A binder for this site on an archaeal dITP/XTP pyrophosphatase has to cover exposed aromatic and aliphatic side chains while accommodating the charged and polar groups around them. Burying nonpolar surface is generally favorable, but a polar group stripped of its water needs a new partner. The starting design, a 63-residue minibinder, meets this mixed surface mainly with two helices and the loop between them.

Target sequence: MRFVLVTTNKGKVEEFSEIFTEYGFNFRVEPMATPELQENDLKKIARYSVFYAYKVLREPVLVEDAGLFIKALNGFPGPYSSYVYKTIGVNGILKLMEGVRERKARFESALAFYSPLTELKIFTGIAEGRISEKSKGSKGFGFDPIFIPNGSDKTFAEMDLEEKNLFSHRAKAAKKFAEWLKTLKDLPPIYQD

Starting binder sequence: MKLSPEEARELLVKFMKKHRELEAKGRYNNPENGEFLKQLTKVFAKASGMTVEEVEEIIREER

Modelled complex:
């Protein structure tokens, strides 16, 4: 099945493309903005965005909403991670976390797919980890320089794309989607068109 | 060391400037009633030692 990845974020494009090309999927990227819904649930935001994207494009569409959830900050920035990054940045989060002993955090991805044939499908991925004491690395995007996933001593920004995809919330969600999409190739052609 | 009240004000002013820009473009709901602003207020109060009311006043002044 051919689909459209709808995002303006080049880092997301790189991460999804690394995984989807390994699966041999036929897809294109549409750099279209979707409305930024004020909501605390990533799945609800992704659901809204995917229906919006479908109504505009009239093609099978895939959208993602993701965020960094910091335990000591009661989940902040959460669904507002892109917004907080653009305003106070990595340094702002580190200042809020200065002297804080509880460093537990997670990245979460909600990946929503819609077509009339399949209806809405949502896939989630979570990377548990911690907030570093200082910014490290220059790869990736967003809060990658301050997030250390469980199972590693490196921030996401110290990892190349292949290494990040072993740990990341986005890769986990993308692989669930990819495995599900493969099952559709086994359906009769009437369900695939 | 925690965030000084002056550092907190600087970050809040920077945040509110960008927030107004995004709101003017219709990208976000009204911040006065948003759950996001409630969360932001609590986070900054805890980090700076300011009261919630003091942080709310800064946000109101910078609208």
């Amino acid at each position: 099945m051919r689909f459209v990845l709808v995002t303006t974020n080049k880092g997301k494009v790189e991460e999804f493309s690394e995984i989807f090309t390994e699966y041999g999927f036929n897809f294109r990227v549409e750099p279209m903005a979707t409305p930024e819904l004020q909501e605390n649930d990533l799945k609800k935001i992704a659901r809204y965005s995917v229906f919006y994207a479908y109504k505009v494009l009239r093609e099978p569409v895939l959208v993602e909403d993701a965020g960094l959830f910091i335990k000591a900050l009661n989940g902040f920035p959460g669904p507002y991670s892109s917004y907080v990054y653009k305003t106070i940045g990595v340094n702002g989060i580190l200042k809020l976390m200065e002297g804080v002993r509880e460093r537990k955090a997670r990245f979460e991805s909600a990946l929503a797919f819609y077509s009339p044939l399949t209806e809405l499908k949502i896939f989630t991925g979570i990377a548990e980890g911690r907030i570093s004491e200082k910014s490290k690395g220059s790869k990736g995007f967003g809060f990658d320089p301050i997030f250390i996933p469980n199972g590693s001593d490196k921030t996401f920004a110290e990892m190349d794309l292949e290494e990040k995809n072993l740990f990341s919330h986005r890769a986990k969600a993308a692989k669930k989607f990819a495995e599900w999409l493969k099952t559709l190739k086994d359906l009769p052609p009437i369900y695939q068109d | 060391m925690k965030l000084s009240p002056e550092e907190a004000r600087e970050l809040l002013v920077k945040f509110m400037k960008k927030h107004r820009e995004l709101e003017a473009k219709g990208r976000y709901n009204n911040p006065e009633n948003g759950e996001f602003l409630k969360q932001l207020t609590k986070v900054f109060a805890k980090a700076s030692g300011m009261t919630v009311e003091e942080v709310e006043e800064i946000i109101r002044e910078e609208r």

All structures and effects on binding described here are computed rather than measured. Each mutant is compared with the baseline, the best design up to that point.

## Mutant Y28K

Tyr28, in the binder's connecting loop, hydrogen-bonds to target Glu36 and lies against both Glu36 and Tyr83. The predicted effect of Y28K is neutral, and the starting design remains the baseline. Lysine finds no lasting partner, but binder Asn30 and Pro31 now meet target Tyr83 and Tyr80, respectively, which may offset the lost ring.

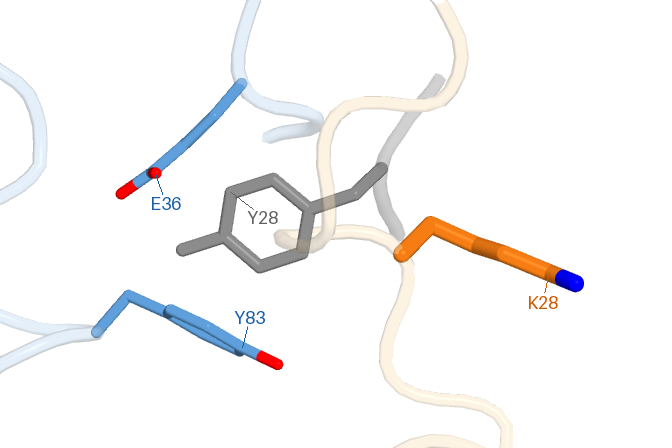
Y28K, with the old side chain in gray, the new one in orange and target Glu36 and Tyr83 in blue. Dashes in these pictures mark polar contacts in a single prediction; a bond that most other predictions lack is treated as absent in the text.

## Mutant E7Q

E7Q removes the charge from a first-helix glutamate that forms a salt bridge with target Lys95. The change has no appreciable predicted effect and is not kept. Gln7 makes no steady contact, suggesting that the bridge contributes little, as is common for ion pairs exposed to water.

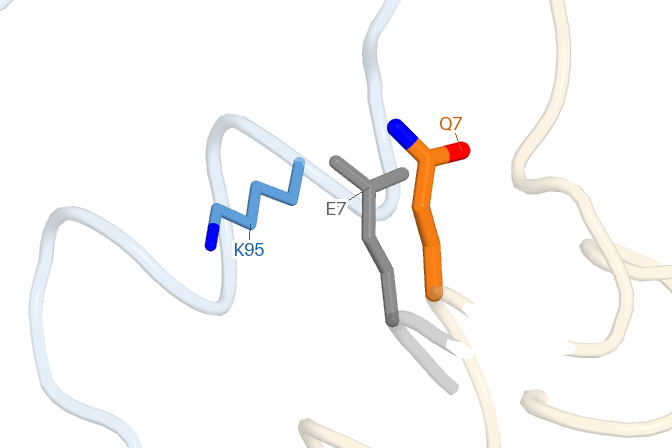
E7Q beside target Lys95.

## Mutant V43L

In the binder's second helix, Val43 rests on target Phe76 and Leu96. Enlarging it through V43L has a negative predicted effect, so valine stays. Leucine keeps Phe76 and reaches target Leu73 but loses Leu96; the shorter, β-branched side chain may fit this patch better.

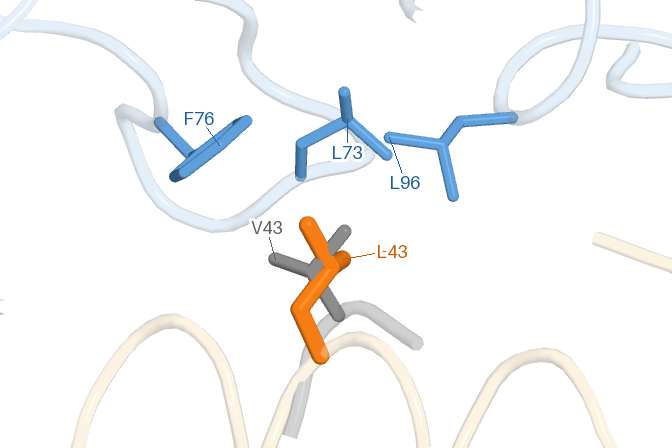
V43L among target Leu73, Phe76 and Leu96.

## Mutant K14S

K14S shortens a first-helix lysine that only grazes target Thr87 and Ile88. The predicted effect is neutral, leaving the baseline as it is. Serine still brushes Thr87, and the position seems too peripheral for the difference to matter.

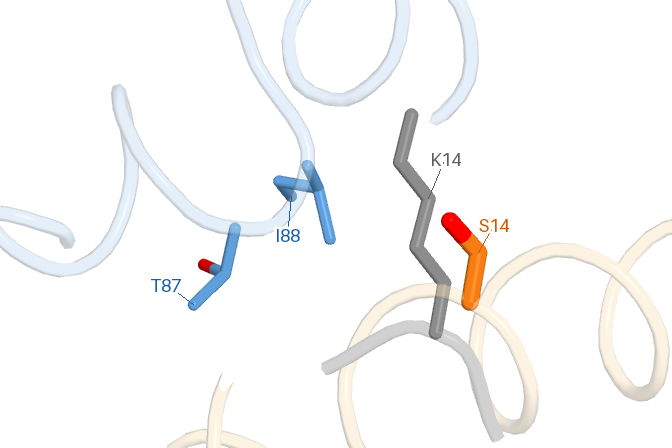
K14S near target Thr87 and Ile88.

## Mutant L3M

Near the binder's N-terminus, Leu3 leans on target Lys95. For L3M the predicted effect is positive, and this mutant becomes the baseline. Met3 touches target Leu96 as well as Lys95, probably because its flexible, unbranched chain reaches farther across the nonpolar surface. Other shifts may contribute: binder Glu7 settles against Lys95, and binder Tyr28 gains packing and a hydrogen bond with target Lys86, although binder Gln39 leaves target Phe76.

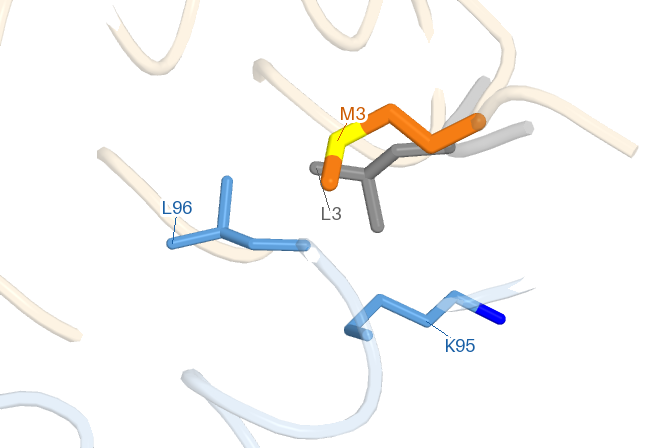
L3M with target Lys95 and Leu96.

## Mutant M1H

M1H replaces the binder's first residue, which makes only glancing contact with target Glu98 and Gly99. With a neutral predicted effect, the change is not carried forward. Histidine holds no steady contact. Binder Ala47 gains target Leu96 while binder Tyr28 loses target Lys86, shifts that may roughly cancel.

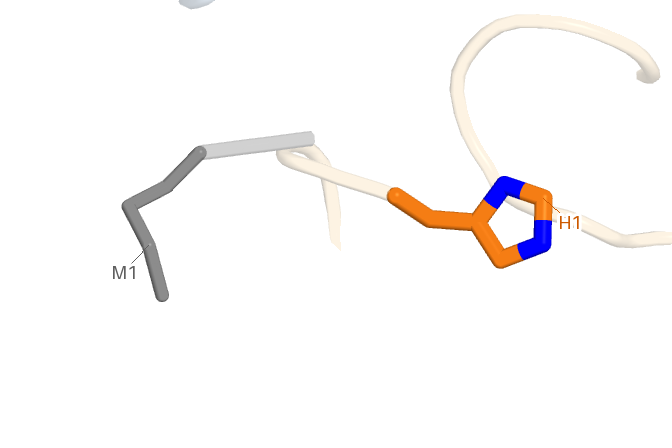
M1H, with the old binder laid onto the new pose and no target residue close enough to draw.

## Mutant N33Q

Asn33 of the binder's loop sits against target Gln38, and N33Q extends it by one methylene group. The predicted effect is negative, so asparagine is retained. Gln33 loses the contact, and binder Tyr28 parts from target Lys86. Because the latter also happens in the neutral M1H mutant, a poorer local fit of the longer amide is the likelier cause.

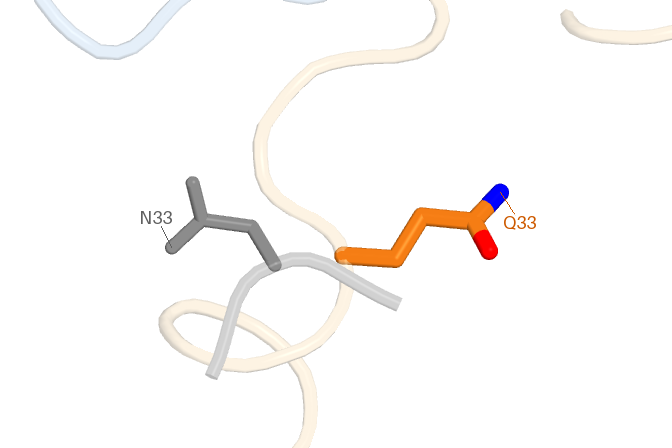
N33Q, with the old binder superimposed on the new pose and no target residue near enough to show.

## Mutant P31M

P31M alters a loop proline that has no steady contact with the target. The predicted effect is strongly positive, and Met31 joins Met3 in the baseline. The methionine lies across target Gln38, Tyr80 and Tyr83, where its polarizable thioether should suit the aromatic rings. Nearby, binder Arg27 forms a salt bridge with target Glu36, binder Asn33 gains a backbone hydrogen bond to Gln38, and binder Leu22 reaches target Lys86. Both the new packing and release from proline's backbone constraint may help; this mutant cannot separate them.

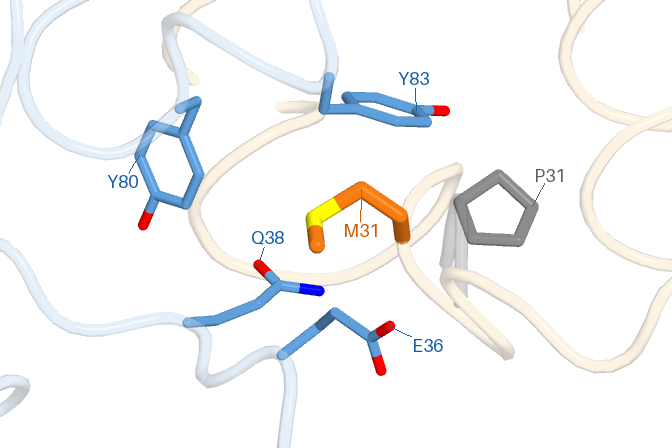
P31M with target Glu36, Gln38, Tyr80 and Tyr83.

## Mutant Q39M

In this baseline, Gln39 of the second helix hydrogen-bonds to target Asn40. Q39M, which substitutes a nonpolar chain of similar length, has a negative predicted effect and is set aside. Met39 contacts target Phe76 instead, while binder Met31 and Asn33 lose interactions with target Gln38. The added packing apparently does not repay the lost hydrogen bond and the disturbed loop.

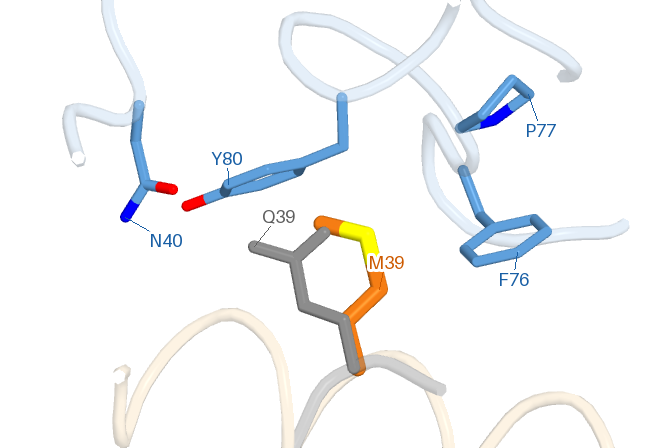
Q39M near target Asn40, Phe76, Pro77 and Tyr80.

## Mutant K46N

Farther along the second helix, Lys46 just skims target Ala72. K46N is neutral in its predicted effect, and the baseline keeps lysine. Asn46 has no regular partner, consistent with a position at the margin of the interface.

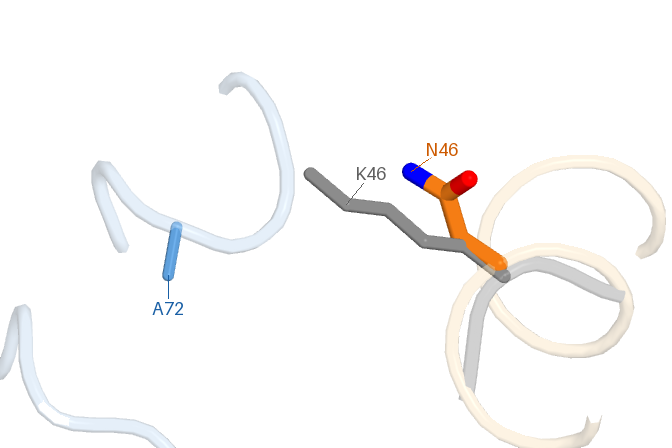
K46N near target Ala72.

## Mutant F36Y

Binder Phe36, in the second helix, nestles among target Phe76, Tyr80, Tyr83 and Val84, and its backbone hydrogen-bonds to target Gln38. F36Y adds a single hydroxyl group. The predicted effect is strongly negative, and phenylalanine stays.

Tyrosine keeps the same packing partners but loses the backbone bond, as does binder Asn33. Binder Met31 also leaves Tyr80, and binder Leu40 leaves Phe76. The pocket probably offers the hydroxyl neither room nor a polar partner, so that accommodating it displaces neighboring contacts.

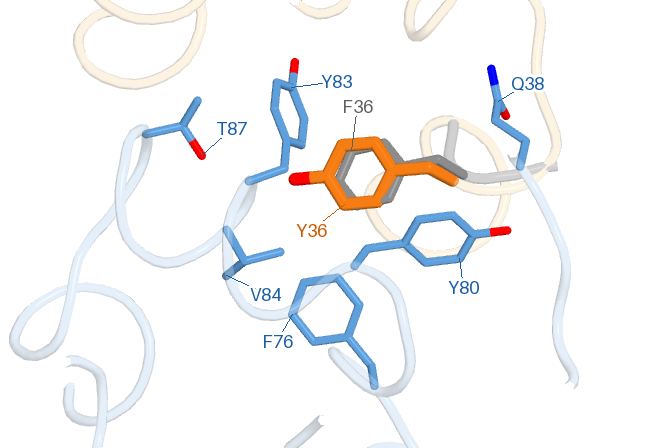
F36Y among target Gln38, Phe76, Tyr80, Tyr83, Val84 and Thr87.

## Mutant L22G

L22G removes a first-helix side chain that lies against target Tyr83 and Lys86. Here the predicted effect is negative, and the change is dropped. Glycine replaces neither contact, and binder Tyr28 loses its hydrogen bond to Lys86. Lost nonpolar burial is a likely cause, perhaps compounded by glycine's low helix propensity.

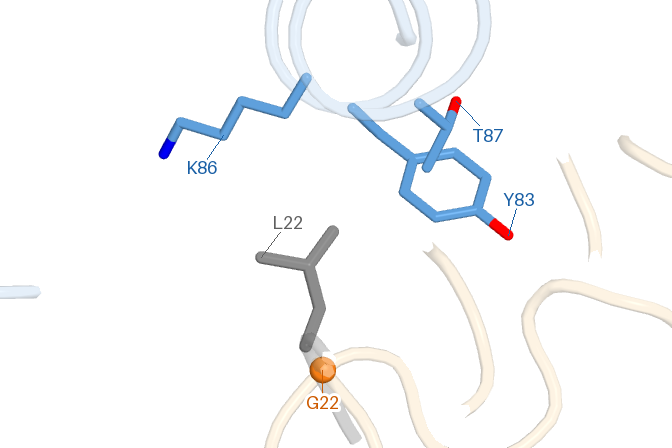
L22G beside target Tyr83, Lys86 and Thr87.

## Mutant E35P

Glu35, near the start of the binder's second helix, hydrogen-bonds through its backbone to target Gln38. The predicted effect of E35P is negligible, so the baseline stands. Proline instead rests against Gln38, while binder Gln39 trades its bond to target Asn40 for contact with target Phe76. Proline is often tolerated in a helix's first turn, which may explain the result.

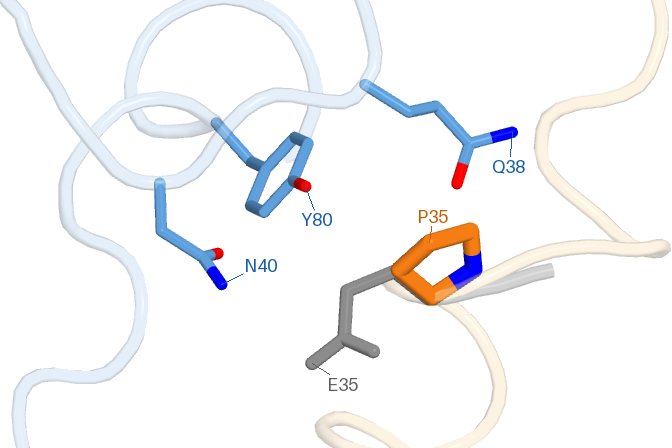
E35P with target Gln38, Asn40 and Tyr80.

## Mutant F36S

F36S removes the binder ring seated among target Phe76, Tyr80, Tyr83 and Val84. Its predicted effect is negative, though less so than that of F36Y, and Phe36 is again retained. Of those packing partners serine keeps only Tyr80, but it preserves the backbone hydrogen bond to target Gln38 and adds one from its side chain. An underfilled pocket with some polar compensation appears to cost less than one forced to accept tyrosine.

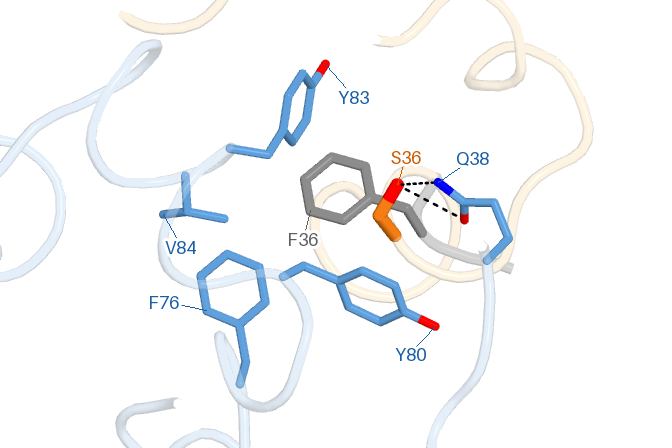
F36S among target Gln38, Phe76, Tyr80, Tyr83 and Val84.

## Mutant Y28N

Binder Tyr28 now contacts target Glu36, Tyr83 and Lys86, with hydrogen bonds to target Ser82 and Lys86. Y28N gives a negative predicted effect and is not adopted. Asparagine retains only Glu36, and despite new contacts from binder Asn29 and Asn30, Met31 loses its hold on target Gln38, Tyr80 and Tyr83. The contrast with the neutral Y28K may reflect the baseline as much as the substitute: tyrosine has fewer partners in the starting design, and no Met31 to support.

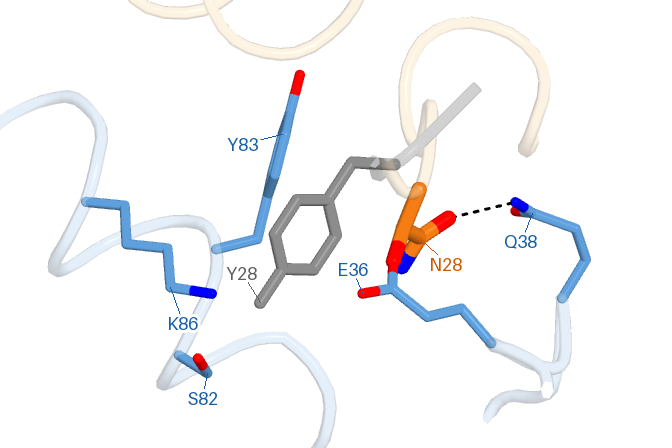
Y28N with target Glu36, Gln38, Ser82, Tyr83 and Lys86.

## Mutant R27F

Arg27 in the binder's loop pairs with target Glu36 but also lies near the like charge of target Lys86. The predicted effect of R27F is negative, so arginine remains. Phenylalanine finds no stable contact, suggesting that the salt bridge is worth more than relief from the repulsion.

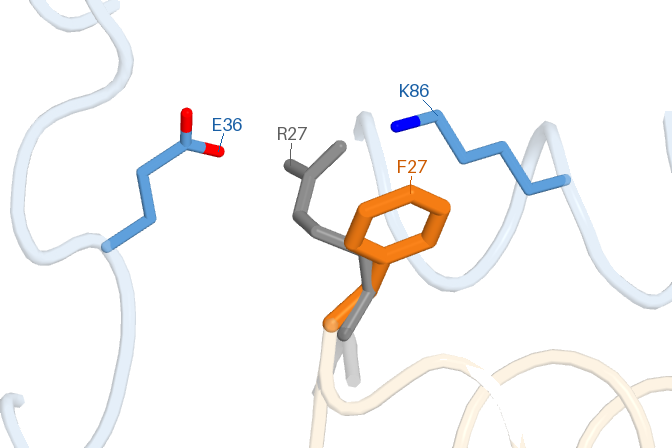
R27F near target Glu36 and Lys86.

## Mutant Q39G

Q39G deletes the second-helix side chain that hydrogen-bonds to target Asn40. A negative predicted effect leaves the baseline unchanged. Glycine scarcely reaches target Phe76, and binder Met31 loses target Gln38 and Tyr80, although binder Asn30 and Asn33 gain contacts with Tyr80. Since E35P loses the Asn40 bond without penalty, the disturbance of Met31 shared by Q39M and Q39G may matter more than that bond alone.

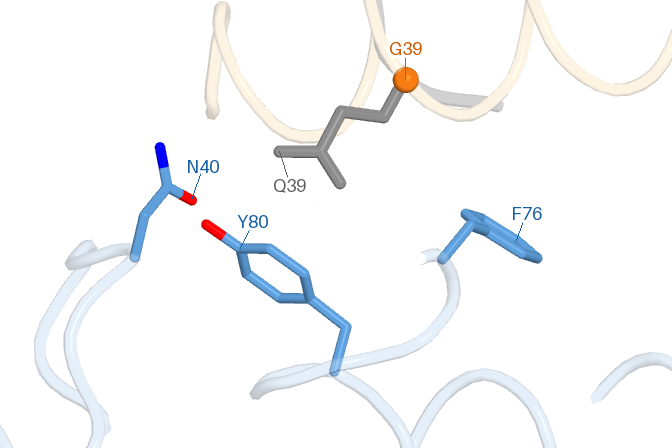
Q39G near target Asn40, Phe76 and Tyr80.

## The resulting design

The best design combines L3M and P31M, whose joint predicted effect relative to the start is strongly positive.

Final binder sequence: MKMSPEEARELLVKFMKKHRELEAKGRYNNMENGEFLKQLTKVFAKASGMTVEEVEEIIREER

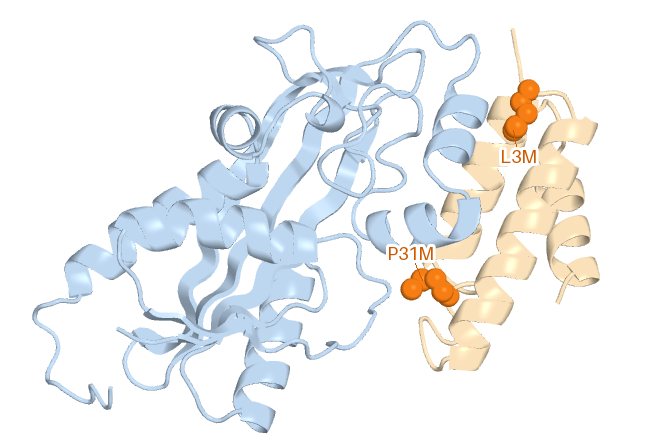
The final complex, with the target in pale blue, the binder in pale orange and the L3M and P31M side chains as orange spheres.

The predictions favor a closely fitted nonpolar center: on the binder, phenylalanine at position 36 for the target's aromatic pocket, methionine at 31 across target Tyr80 and Tyr83, and leucine at 22 against target Tyr83 and Lys86. Toward target Leu96, they prefer flexible methionine at 3 and compact valine at 43 over leucine at either position. Binder Leu11, Phe15, Leu40 and Phe44 extend this surface, but their contributions are untested.

Around that center, the predictions favor binder Arg27 opposite target Glu36, Tyr28 for both packing and hydrogen bonding, the short amide of Asn33 beside target Gln38, and Gln39 near target Asn40. Binder positions 1, 7, 14, 35 and 46 each tolerate the one change tried. The predictions weigh against adding a hydroxyl to the ring at 36 or removing that ring, placing glycine at 22 or 39, and exchanging the polar side chains at 27 and 39 for nonpolar ones.